# Tuning a minibinder against an LprI family protein

The target is a lysozyme inhibitor LprI family protein from Methylobacterium bullatum.

Target sequence: MLSSQRFLLFLLLLLSTSSVSQAEDDPFLGGKQLSPIQFYKRCESRKMAEFERGGCYSDVVRGLTTQLKAEIAKKLVQINSIADDKPEAGILAGKENAAKWRADFLLAQKLWEDYSKRQCQNYVDYENYGGSGAYQAALGCEIRHLVARLNEVRSST

Starting minibinder: NLLEDLFNADNIEEALPVLEKLAKTKSPSEKEFAEILSKFFGKFGDDFGLDEVVDLVDFFIELFKQ

Predicted structure:
């Protein structure tokens, strides 16, 4: 009885969050969430020859990277826009708050870049034992991390 | 149309003068400014690391204040 009630509550919580990642809004991040699945499907299409697949994945990484830089630029504009607002009770604004927000945002971005690079290199160096699929697995890893980061950066604009 | 010129620019050398003209001929809203930078980095972002993105954004913020 007690475990059944907690299981039901757990299921209700899971249901309230599970709809977010598949073309629906994330209630905690806001906006539509990108999925890495659509990018993988593009490169795993039956219309694509095997020798084209590595280039496809590289092009996806490059496109997502430029999109992330565009979203970072928009975020920096948003952060700058509060610099001229007056701080008031319960409102984070003004030059000092803008500077702190900018520093924390850029630090988080740098840490994410270092983390994702190191994590995805593990597929090249260790996870696939340097086999022929290692570089494609690393690109898949990069795509997954880029999509997740894009969702985080653009959710508050 | 300066936004169309930015969209059609083939390289950074063509795009930067258009951005400078936009800064001087209009006082864009925050949304317009963010969109202008988004289009620029959407086309040319591959050439820039994070520090370069930050420096360029700061340059354009100061340019659009004038």
């Amino acid at each position: 009885m007690l475990s059944s009630q907690r299981f039901l509550l757990f299921l209700l919580l899971l249901l309230s969050t599970s709809s977010v990642s598949q073309a629906e809004d994330d209630p905690f991040l806001g906006g539509k969430q990108l999925s890495p699945i659509q990018f993988y499907k593009r490169c795993e299409s039956r219309k694509m020859a095997e020798f084209e697949r590595g280039g496809c994945y590289s092009d996806v990484v490059r496109g997502l990277t430029t999109q992330l830089k565009a979203e970072i630029a928009k975020k920096l504009v948003q952060i700058n826009s509060i610099a001229d607002d007056k701080p008031e009770a319960g409102i984070l604004a003004g030059k000092e708050n803008a500077a702190k927000w900018r520093a924390d945002f850029l630090l988080a971005q740098k840490l994410w870049e270092d983390y994702s690079k190191r994590q995805c290199q593990n597929y090249v160096d260790y996870e696939n034992y340097g086999g022929s699929g290692a570089y494609q697995a690393a690109l898949g890893c990069e795509i997954r991390h880029l999509v997740a980061r894009l969702n985080e950066v653009r959710s508050s604009t | 149309n300066l936004l169309e010129d930015l969209f059609n620019a083939d390289n950074i050398e063509e795009a930067l003068p258009v951005l400078e003209k936009l800064a001087k001929t209009k006082s864009p809203s925050e949304k317009e400014f963010a969109e202008i930078l988004s289009k620029f980095f959407g086309k040319f972002g591959d050439d820039f690391g994070l520090d370069e993105v930050v420096d360029l954004v700061d340059f354009f913020i100061e340019l659009f204040k004038q």

Nothing here has been measured: every structure and every effect on binding is a computed prediction.

## Helix 3 and the neighbouring face of helix 4

Step 1. Is the Ser38→Ile variant a stronger binder than the starting design?

Prediction: No, about equivalent. Ser38, in the binder's helix 3, rests against target Lys74. The larger isoleucine keeps that contact and reaches target Ala70, but binder Ala34 loses its hold on Lys74. Extra hydrocarbon here seems to bring no net benefit, and the starting design is retained.

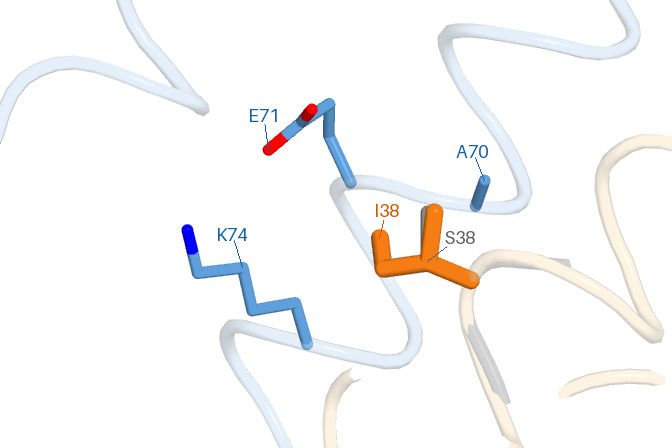
Ser38→Ile beside target Ala70, Glu71 and Lys74, with the old side chain gray, the new one orange and target residues blue. Here and below, any dashes link polar atoms that lie close in one sampled model; the description keeps to bonds found in a majority of the models.

Step 2. Does the Glu30→Phe/Leu37→Tyr variant gain or lose affinity for the target?

Prediction: It loses a great deal. In helix 3, binder Glu30 hydrogen-bonds to target Ser81, while binder Leu37 only grazes target Ala73 and Val77. The variant has no reliable bound arrangement. Phenylalanine cannot make that hydrogen bond and tyrosine may crowd the target helix, but their effects cannot be separated. Both changes are dropped.

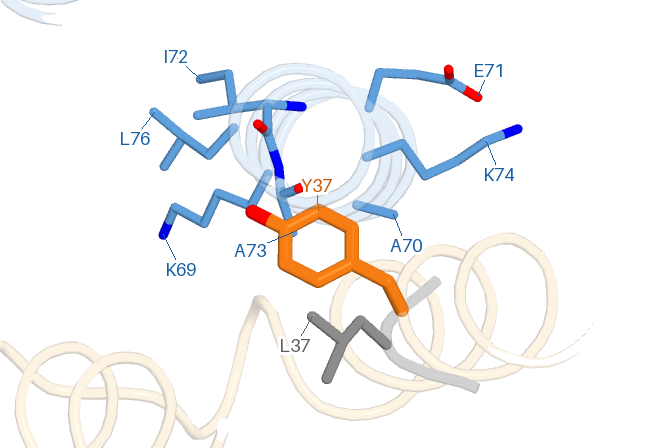
Leu37→Tyr, laid onto the earlier design's pose, near target Ala70, Ala73 and Lys74.

Step 3. If Phe41→Ile/Val57→Tyr/Asp58→Ser were the only difference from the best design so far, would binding remain the same?

Prediction: Yes, roughly, although the binder shifts. Its residue 41 moves from target Ala70 and Ala73 to Lys69 and Ala70. In helix 4, Tyr57 meets target Leu76 and Val77 instead of Ala73 and Leu76, and Ser58 gives up the salt bridge to target Arg102. Binder Asp46 gains hydrogen bonds to target Thr66 and Lys69, while binder Ala34 and Ile61 lose packing. Gains and losses appear to cancel, and nothing is kept.

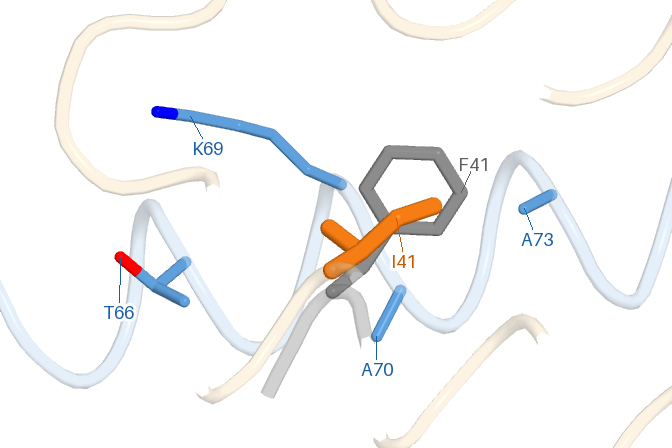
Phe41→Ile with target Thr66, Lys69, Ala70 and Ala73.

Step 4. How would you characterise the impact of Phe33→Gln/Ser38→Lys on the bound state?

Prediction: The bound state is stabilised. Binder Lys38 lies along target Ala70, Glu71 and Lys74 and forms a salt bridge with Glu71, despite the like charge of Lys74 nearby. Gln33 largely lets go of target Val77, where the phenylalanine packed, and binder Ile61 picks up that contact. The salt bridge is a plausible cause, since isoleucine at 38 brings no gain, but neither change is tested alone. Both enter the best design so far.

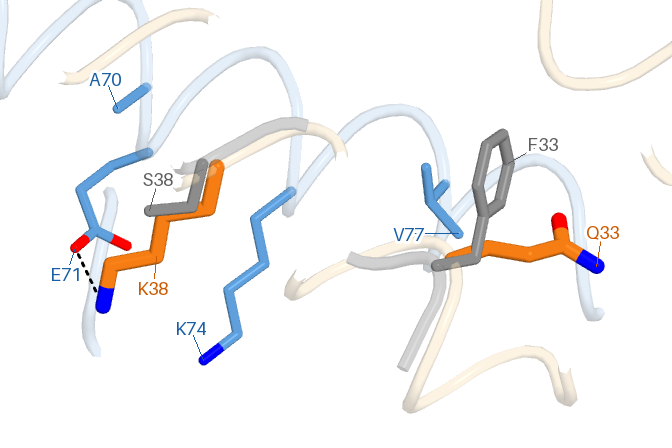
Ser38→Lys and Phe33→Gln with target Ala70, Glu71, Lys74 and Val77.

Step 5. Suppose you only have budget for variants that improve binding. Does Gly42→Ala qualify?

Prediction: It doesn't; binding is flat. Binder position 42, in helix 3, skims target Thr66, Gln67 and Ala70 with either residue. Alanine generally suits a helix better than glycine, but its methyl group finds no firm contact here. Glycine stays.

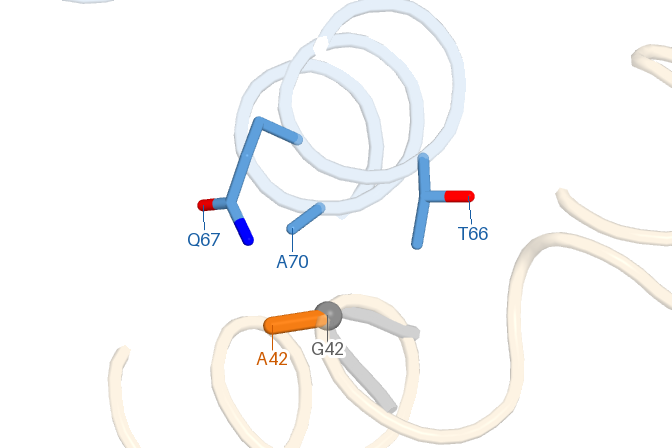
Gly42→Ala near target Thr66, Gln67 and Ala70.

## Helix 4 and the early turns of helix 3

Step 6. How is the thermodynamic favourability of binding affected by Ala34→Glu/Val54→Leu/Asp58→Phe?

Prediction: It goes down sharply. Binder Glu34 still touches target Lys74 and Val77, and Leu54 still meets target Leu106. Phe58, however, loses the salt bridge to target Arg102 and finds no lasting partner. Binder Leu50 and Asp51 also part from target Lys110, breaking another salt bridge. Lost charge pairing may contribute, though step 3 absorbs the loss at Arg102, so no single change can be blamed. All are discarded.

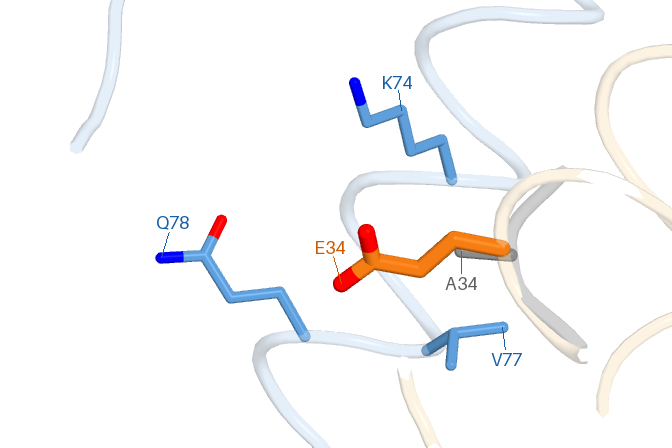
Ala34→Glu with target Lys74, Val77 and Gln78.

Step 7. Is the Leu50→Met variant a stronger binder than the best design so far?

Prediction: Yes, stronger. At the start of the binder's helix 4, leucine touches target Ile72, Gln109 and Lys110. Methionine lies against Lys69 and Ile72 instead. Its flexible, unbranched chain may fit better between the isoleucine and the hydrocarbon stem of the lysine. The gain comes even though binder Asp51 loses its salt bridge to target Lys110. Met50 is carried forward.

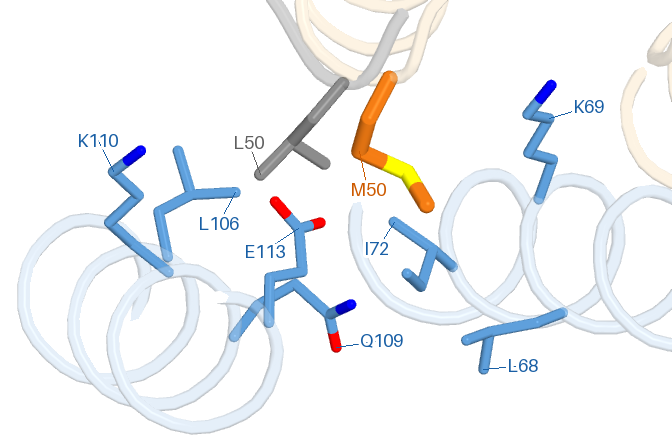
Leu50→Met among target Lys69, Ile72, Gln109 and Lys110.

Step 8. Does the Glu30→Met/Ile61→Leu variant gain or lose affinity?

Prediction: Neither; affinity is about unchanged. Binder Met30 keeps contact with target Ser81 and adds Val77. Leu61, in helix 4, covers target Val77 and Asn80 just as isoleucine does, while binder Ala34 slips off target Lys74. This end of the interface seems to tolerate modest hydrophobic substitutions without rewarding them. Neither change is adopted.

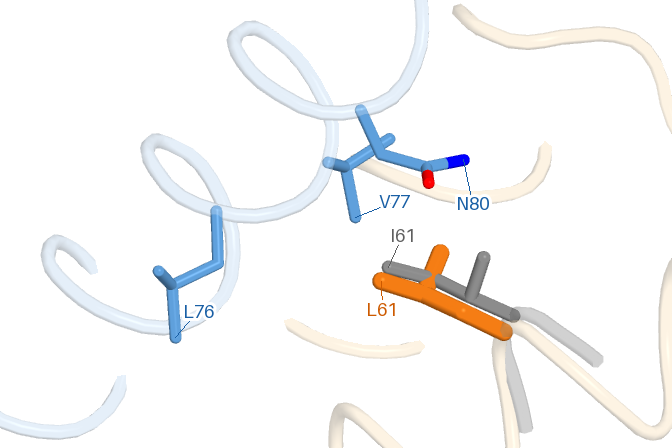
Ile61→Leu with target Leu76, Val77 and Asn80.

Step 9. If Glu35→Ala/Met50→Ala were the only difference from the best design so far, would binding remain the same?

Prediction: No, it would decrease. Binder Glu35, in helix 3, forms a salt bridge with target Lys74 that alanine cannot replace. Binder Ala50 is too short to pack against target Lys69 and Ile72 and merely brushes Glu113. Either loss could explain the decline, and both may contribute. Glu35 and Met50 remain.

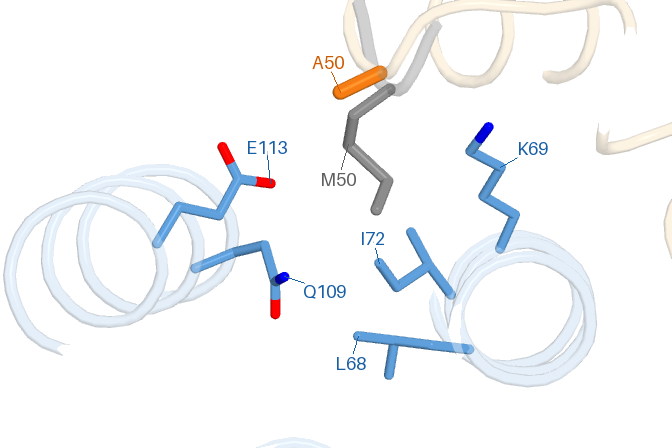
Met50→Ala near target Lys69, Ile72 and Glu113.

Step 10. What impact does Glu30→Thr have on the bound state?

Prediction: The bound state is essentially unaltered. By now binder Glu30 simply rests against target Ser81, without its original hydrogen bond, and the shorter, neutral threonine does likewise. A negative charge here therefore seems dispensable. With no gain on offer, glutamate stays.

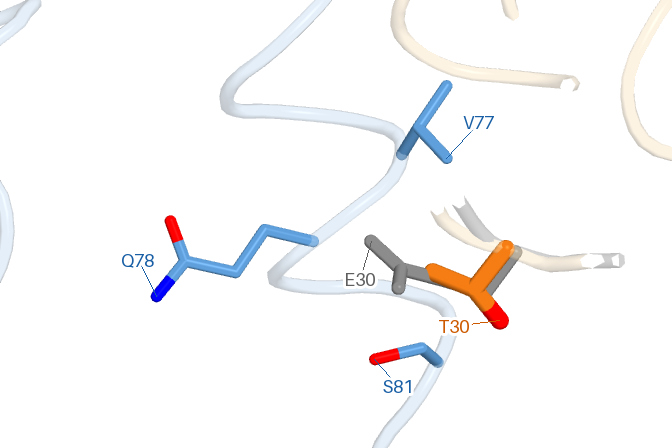
Glu30→Thr with target Val77, Gln78 and Ser81.

## The connecting loop and the helices on either side

Step 11. On a budget reserved for improved binding, does Gly49→Asp/Met50→Thr/Val53→Glu qualify?

Prediction: It doesn't; binding falls steeply, and the model finds no dependable placement for the binder. Beforehand, its loop residue Gly49 grazes target Lys69, Met50 lies against Lys69 and Ile72, and Val53 also packs against Lys69. Acids beside a lysine might look attractive, but these binder residues appear to use its hydrocarbon stem, which polar replacements would cover poorly. The individual effects are unresolved, and the set is dropped.

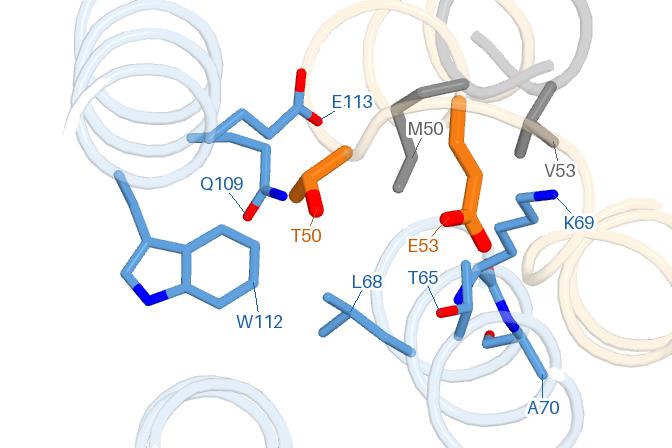
Met50→Thr and Val53→Glu, laid onto the earlier design's pose, near target Leu68, Lys69, Gln109 and Glu113.

Step 12. How does Ala34→Gly/Val57→Thr/Lys65→Asn affect the thermodynamic favourability of binding?

Prediction: It goes up. Binder Gly34 retains only a light touch on target Lys74 and Val77, where alanine packed. Thr57, similar in shape to valine, keeps the contacts with target Ala73 and Leu76. Near the end of helix 4, Asn65 just reaches target Asn80, whereas lysine had no lasting partner. These contacts do not explain the gain or single out a change. All three join the best design so far.

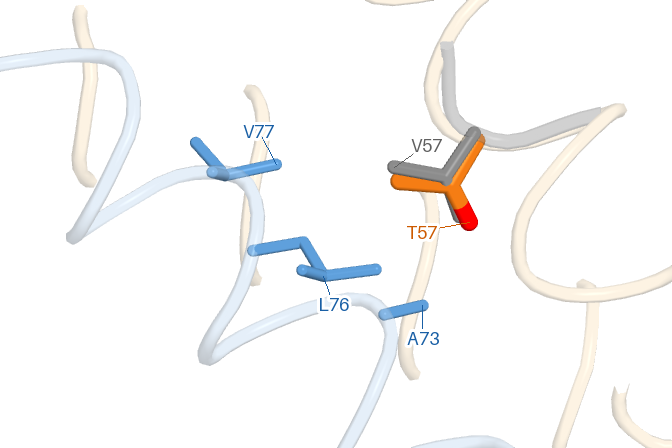
Val57→Thr with target Ala73, Leu76 and Val77.

Step 13. Is the Phe48→Asp variant a stronger binder than the best design so far?

Prediction: No, far weaker, with no trustworthy bound structure. Binder Phe48 sits in the loop between helices 3 and 4 and hydrogen-bonds to target Lys69 through its backbone. Aspartate has the same backbone atoms, so the effect is probably indirect. The ring may hold the loop in shape by packing within the binder, a job a small charged group would do badly. Phe48 is retained.

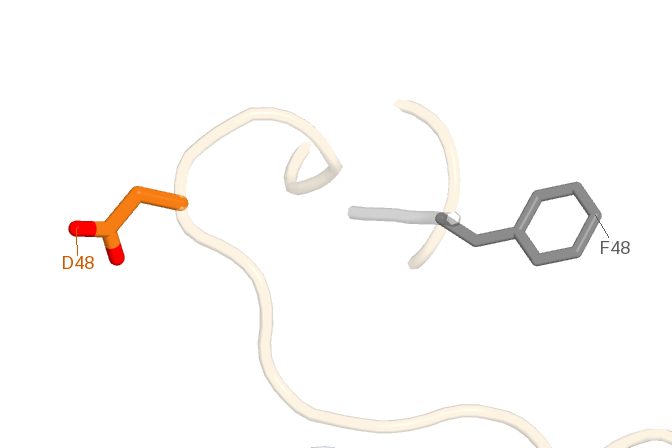
Phe48→Asp, laid onto the earlier design's pose, with no target residue close enough to be drawn.

Step 14. Does the Lys38→His variant gain or lose affinity?

Prediction: Neither; affinity holds about level. Binder His38 covers the same target residues, Ala70, Glu71 and Lys74. A hydrogen bond to Glu71 replaces the salt bridge, and the close approach of like charges at Lys74 disappears. Weaker attraction may be offset by less repulsion, suggesting that a polar partner for Glu71 is enough. Lys38 stays.

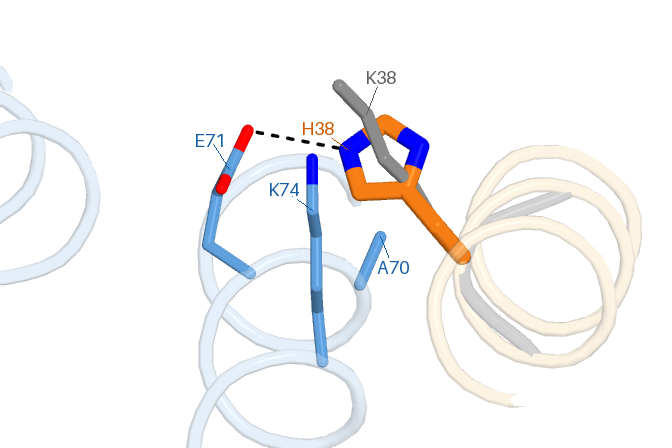
Lys38→His, with the old binder laid onto the new pose, beside target Ala70, Glu71 and Lys74.

Step 15. If Gly49→Thr/Val54→Ile were the only difference from the best design so far, would binding remain the same?

Prediction: Yes, much the same. Binder Thr49 skims target Lys69 as glycine does, and Ile54 meets the same target leucines as valine, Leu76 and Leu106. Binder Met50 additionally reaches target Leu68, to no evident benefit. Valine seems to cover this hydrophobic patch adequately already, and neither change is kept.

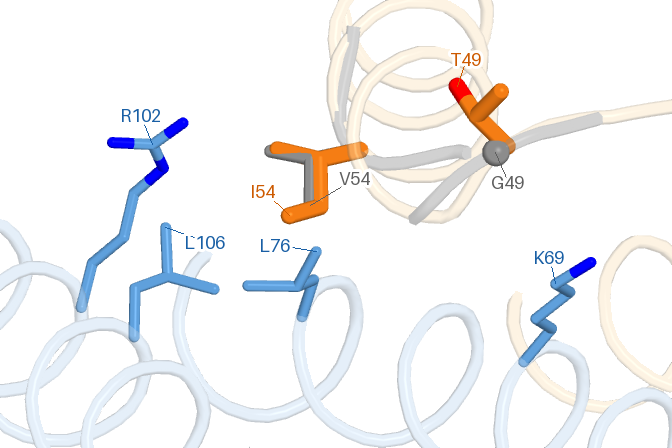
Val54→Ile and Gly49→Thr with target Lys69, Leu76, Arg102 and Leu106.

Step 16. How would you characterise the impact of Glu30→Gln/Asp51→Pro/Ile61→Ser on the bound state?

Prediction: The bound state is severely destabilised, and no convincing complex emerges. Before the changes, binder Glu30 touches target Gln78 and Ser81, Ile61 covers target Val77 and Asn80, and Asp51 has no lasting target contact. Serine would remove hydrophobic packing, and proline could disturb the start of helix 4. Both are likelier causes than glutamine, since position 30 accepts threonine and methionine, but none is isolated. The changes are discarded.

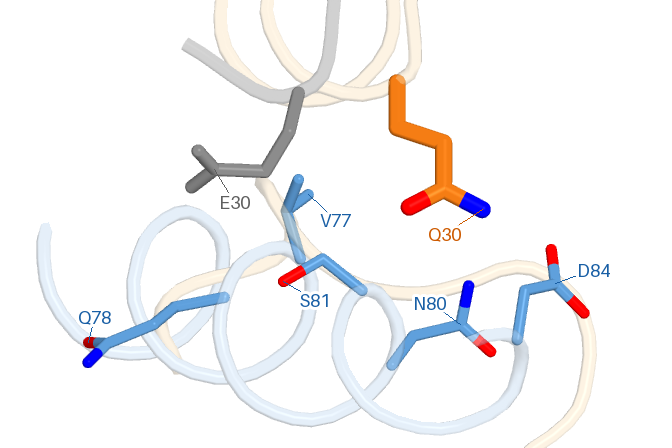
Glu30→Gln, laid onto the earlier design's pose, near target Val77, Gln78 and Ser81.

Step 17. If only improved binding earns a place in the budget, does Gly42→Gln qualify?

Prediction: It doesn't; binding is flat. Despite its length and hydrogen-bonding amide, binder Gln42 makes only glancing contact with target Thr66 and Ala70, as glycine does. Together with the alanine result, this suggests a peripheral position that contributes little. Gly42 remains.

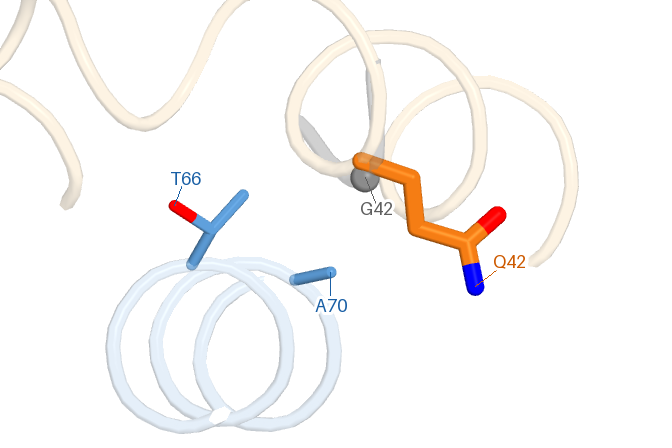
Gly42→Gln near target Thr66 and Ala70.

## The interface as a whole

The best design overall comes from step 12 and carries Phe33→Gln/Ala34→Gly/Ser38→Lys/Leu50→Met/Val57→Thr/Lys65→Asn. It is predicted to bind far better than the starting design, with a confidently modelled interface.

Final sequence: NLLEDLFNADNIEEALPVLEKLAKTKSPSEKEQGEILKKFFGKFGDDFGMDEVVDLTDFFIELFNQ

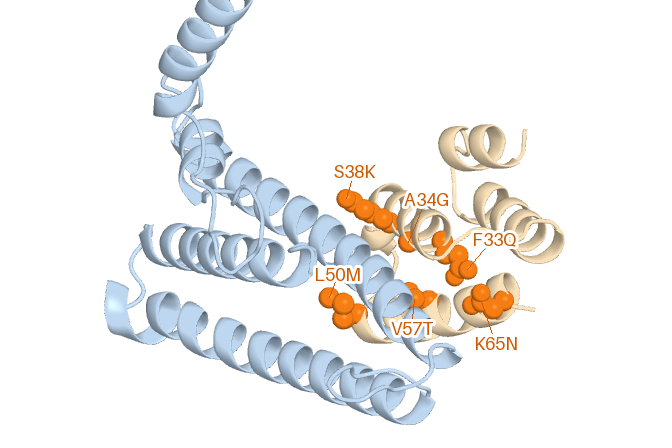
The whole final complex, with the target pale blue, the binder pale orange and side chains that differ from the start as orange spheres.

The predictions favor a binder that covers the target's helical surface with mostly nonpolar side chains. Binder Met50 and Val53 lie against target Lys69, with Met50 also reaching Ile72; methionine here is the one improvement traced to a single change. Binder Phe41 covers target Ala70 and Ala73, valine or isoleucine at 54 meets Leu76 and Leu106, compact Thr57 meets Ala73 and Leu76, and isoleucine or leucine at 61 covers Val77 and Asn80.

Around this packing, the favored design supplies polar partners: lysine or histidine at binder position 38 for target Glu71, Glu35 for target Lys74, and Asp58 for target Arg102, though that last pairing can be lost in some combinations. The backbones of binder Gly45 and Phe48 hydrogen-bond to target Lys69. Binder positions 30 and 42 accept several side chains without predicted benefit.

The clearest thing to avoid is replacing binder Phe48 with aspartate, which shows that a side chain can matter without itself touching the target. With less certainty, because they fare badly only as parts of combinations, the predictions also disfavor small or polar residues at binder positions 50 and 61, an acid at 34 or 53, proline at 51, and aromatic rings at 30, 37 and 58.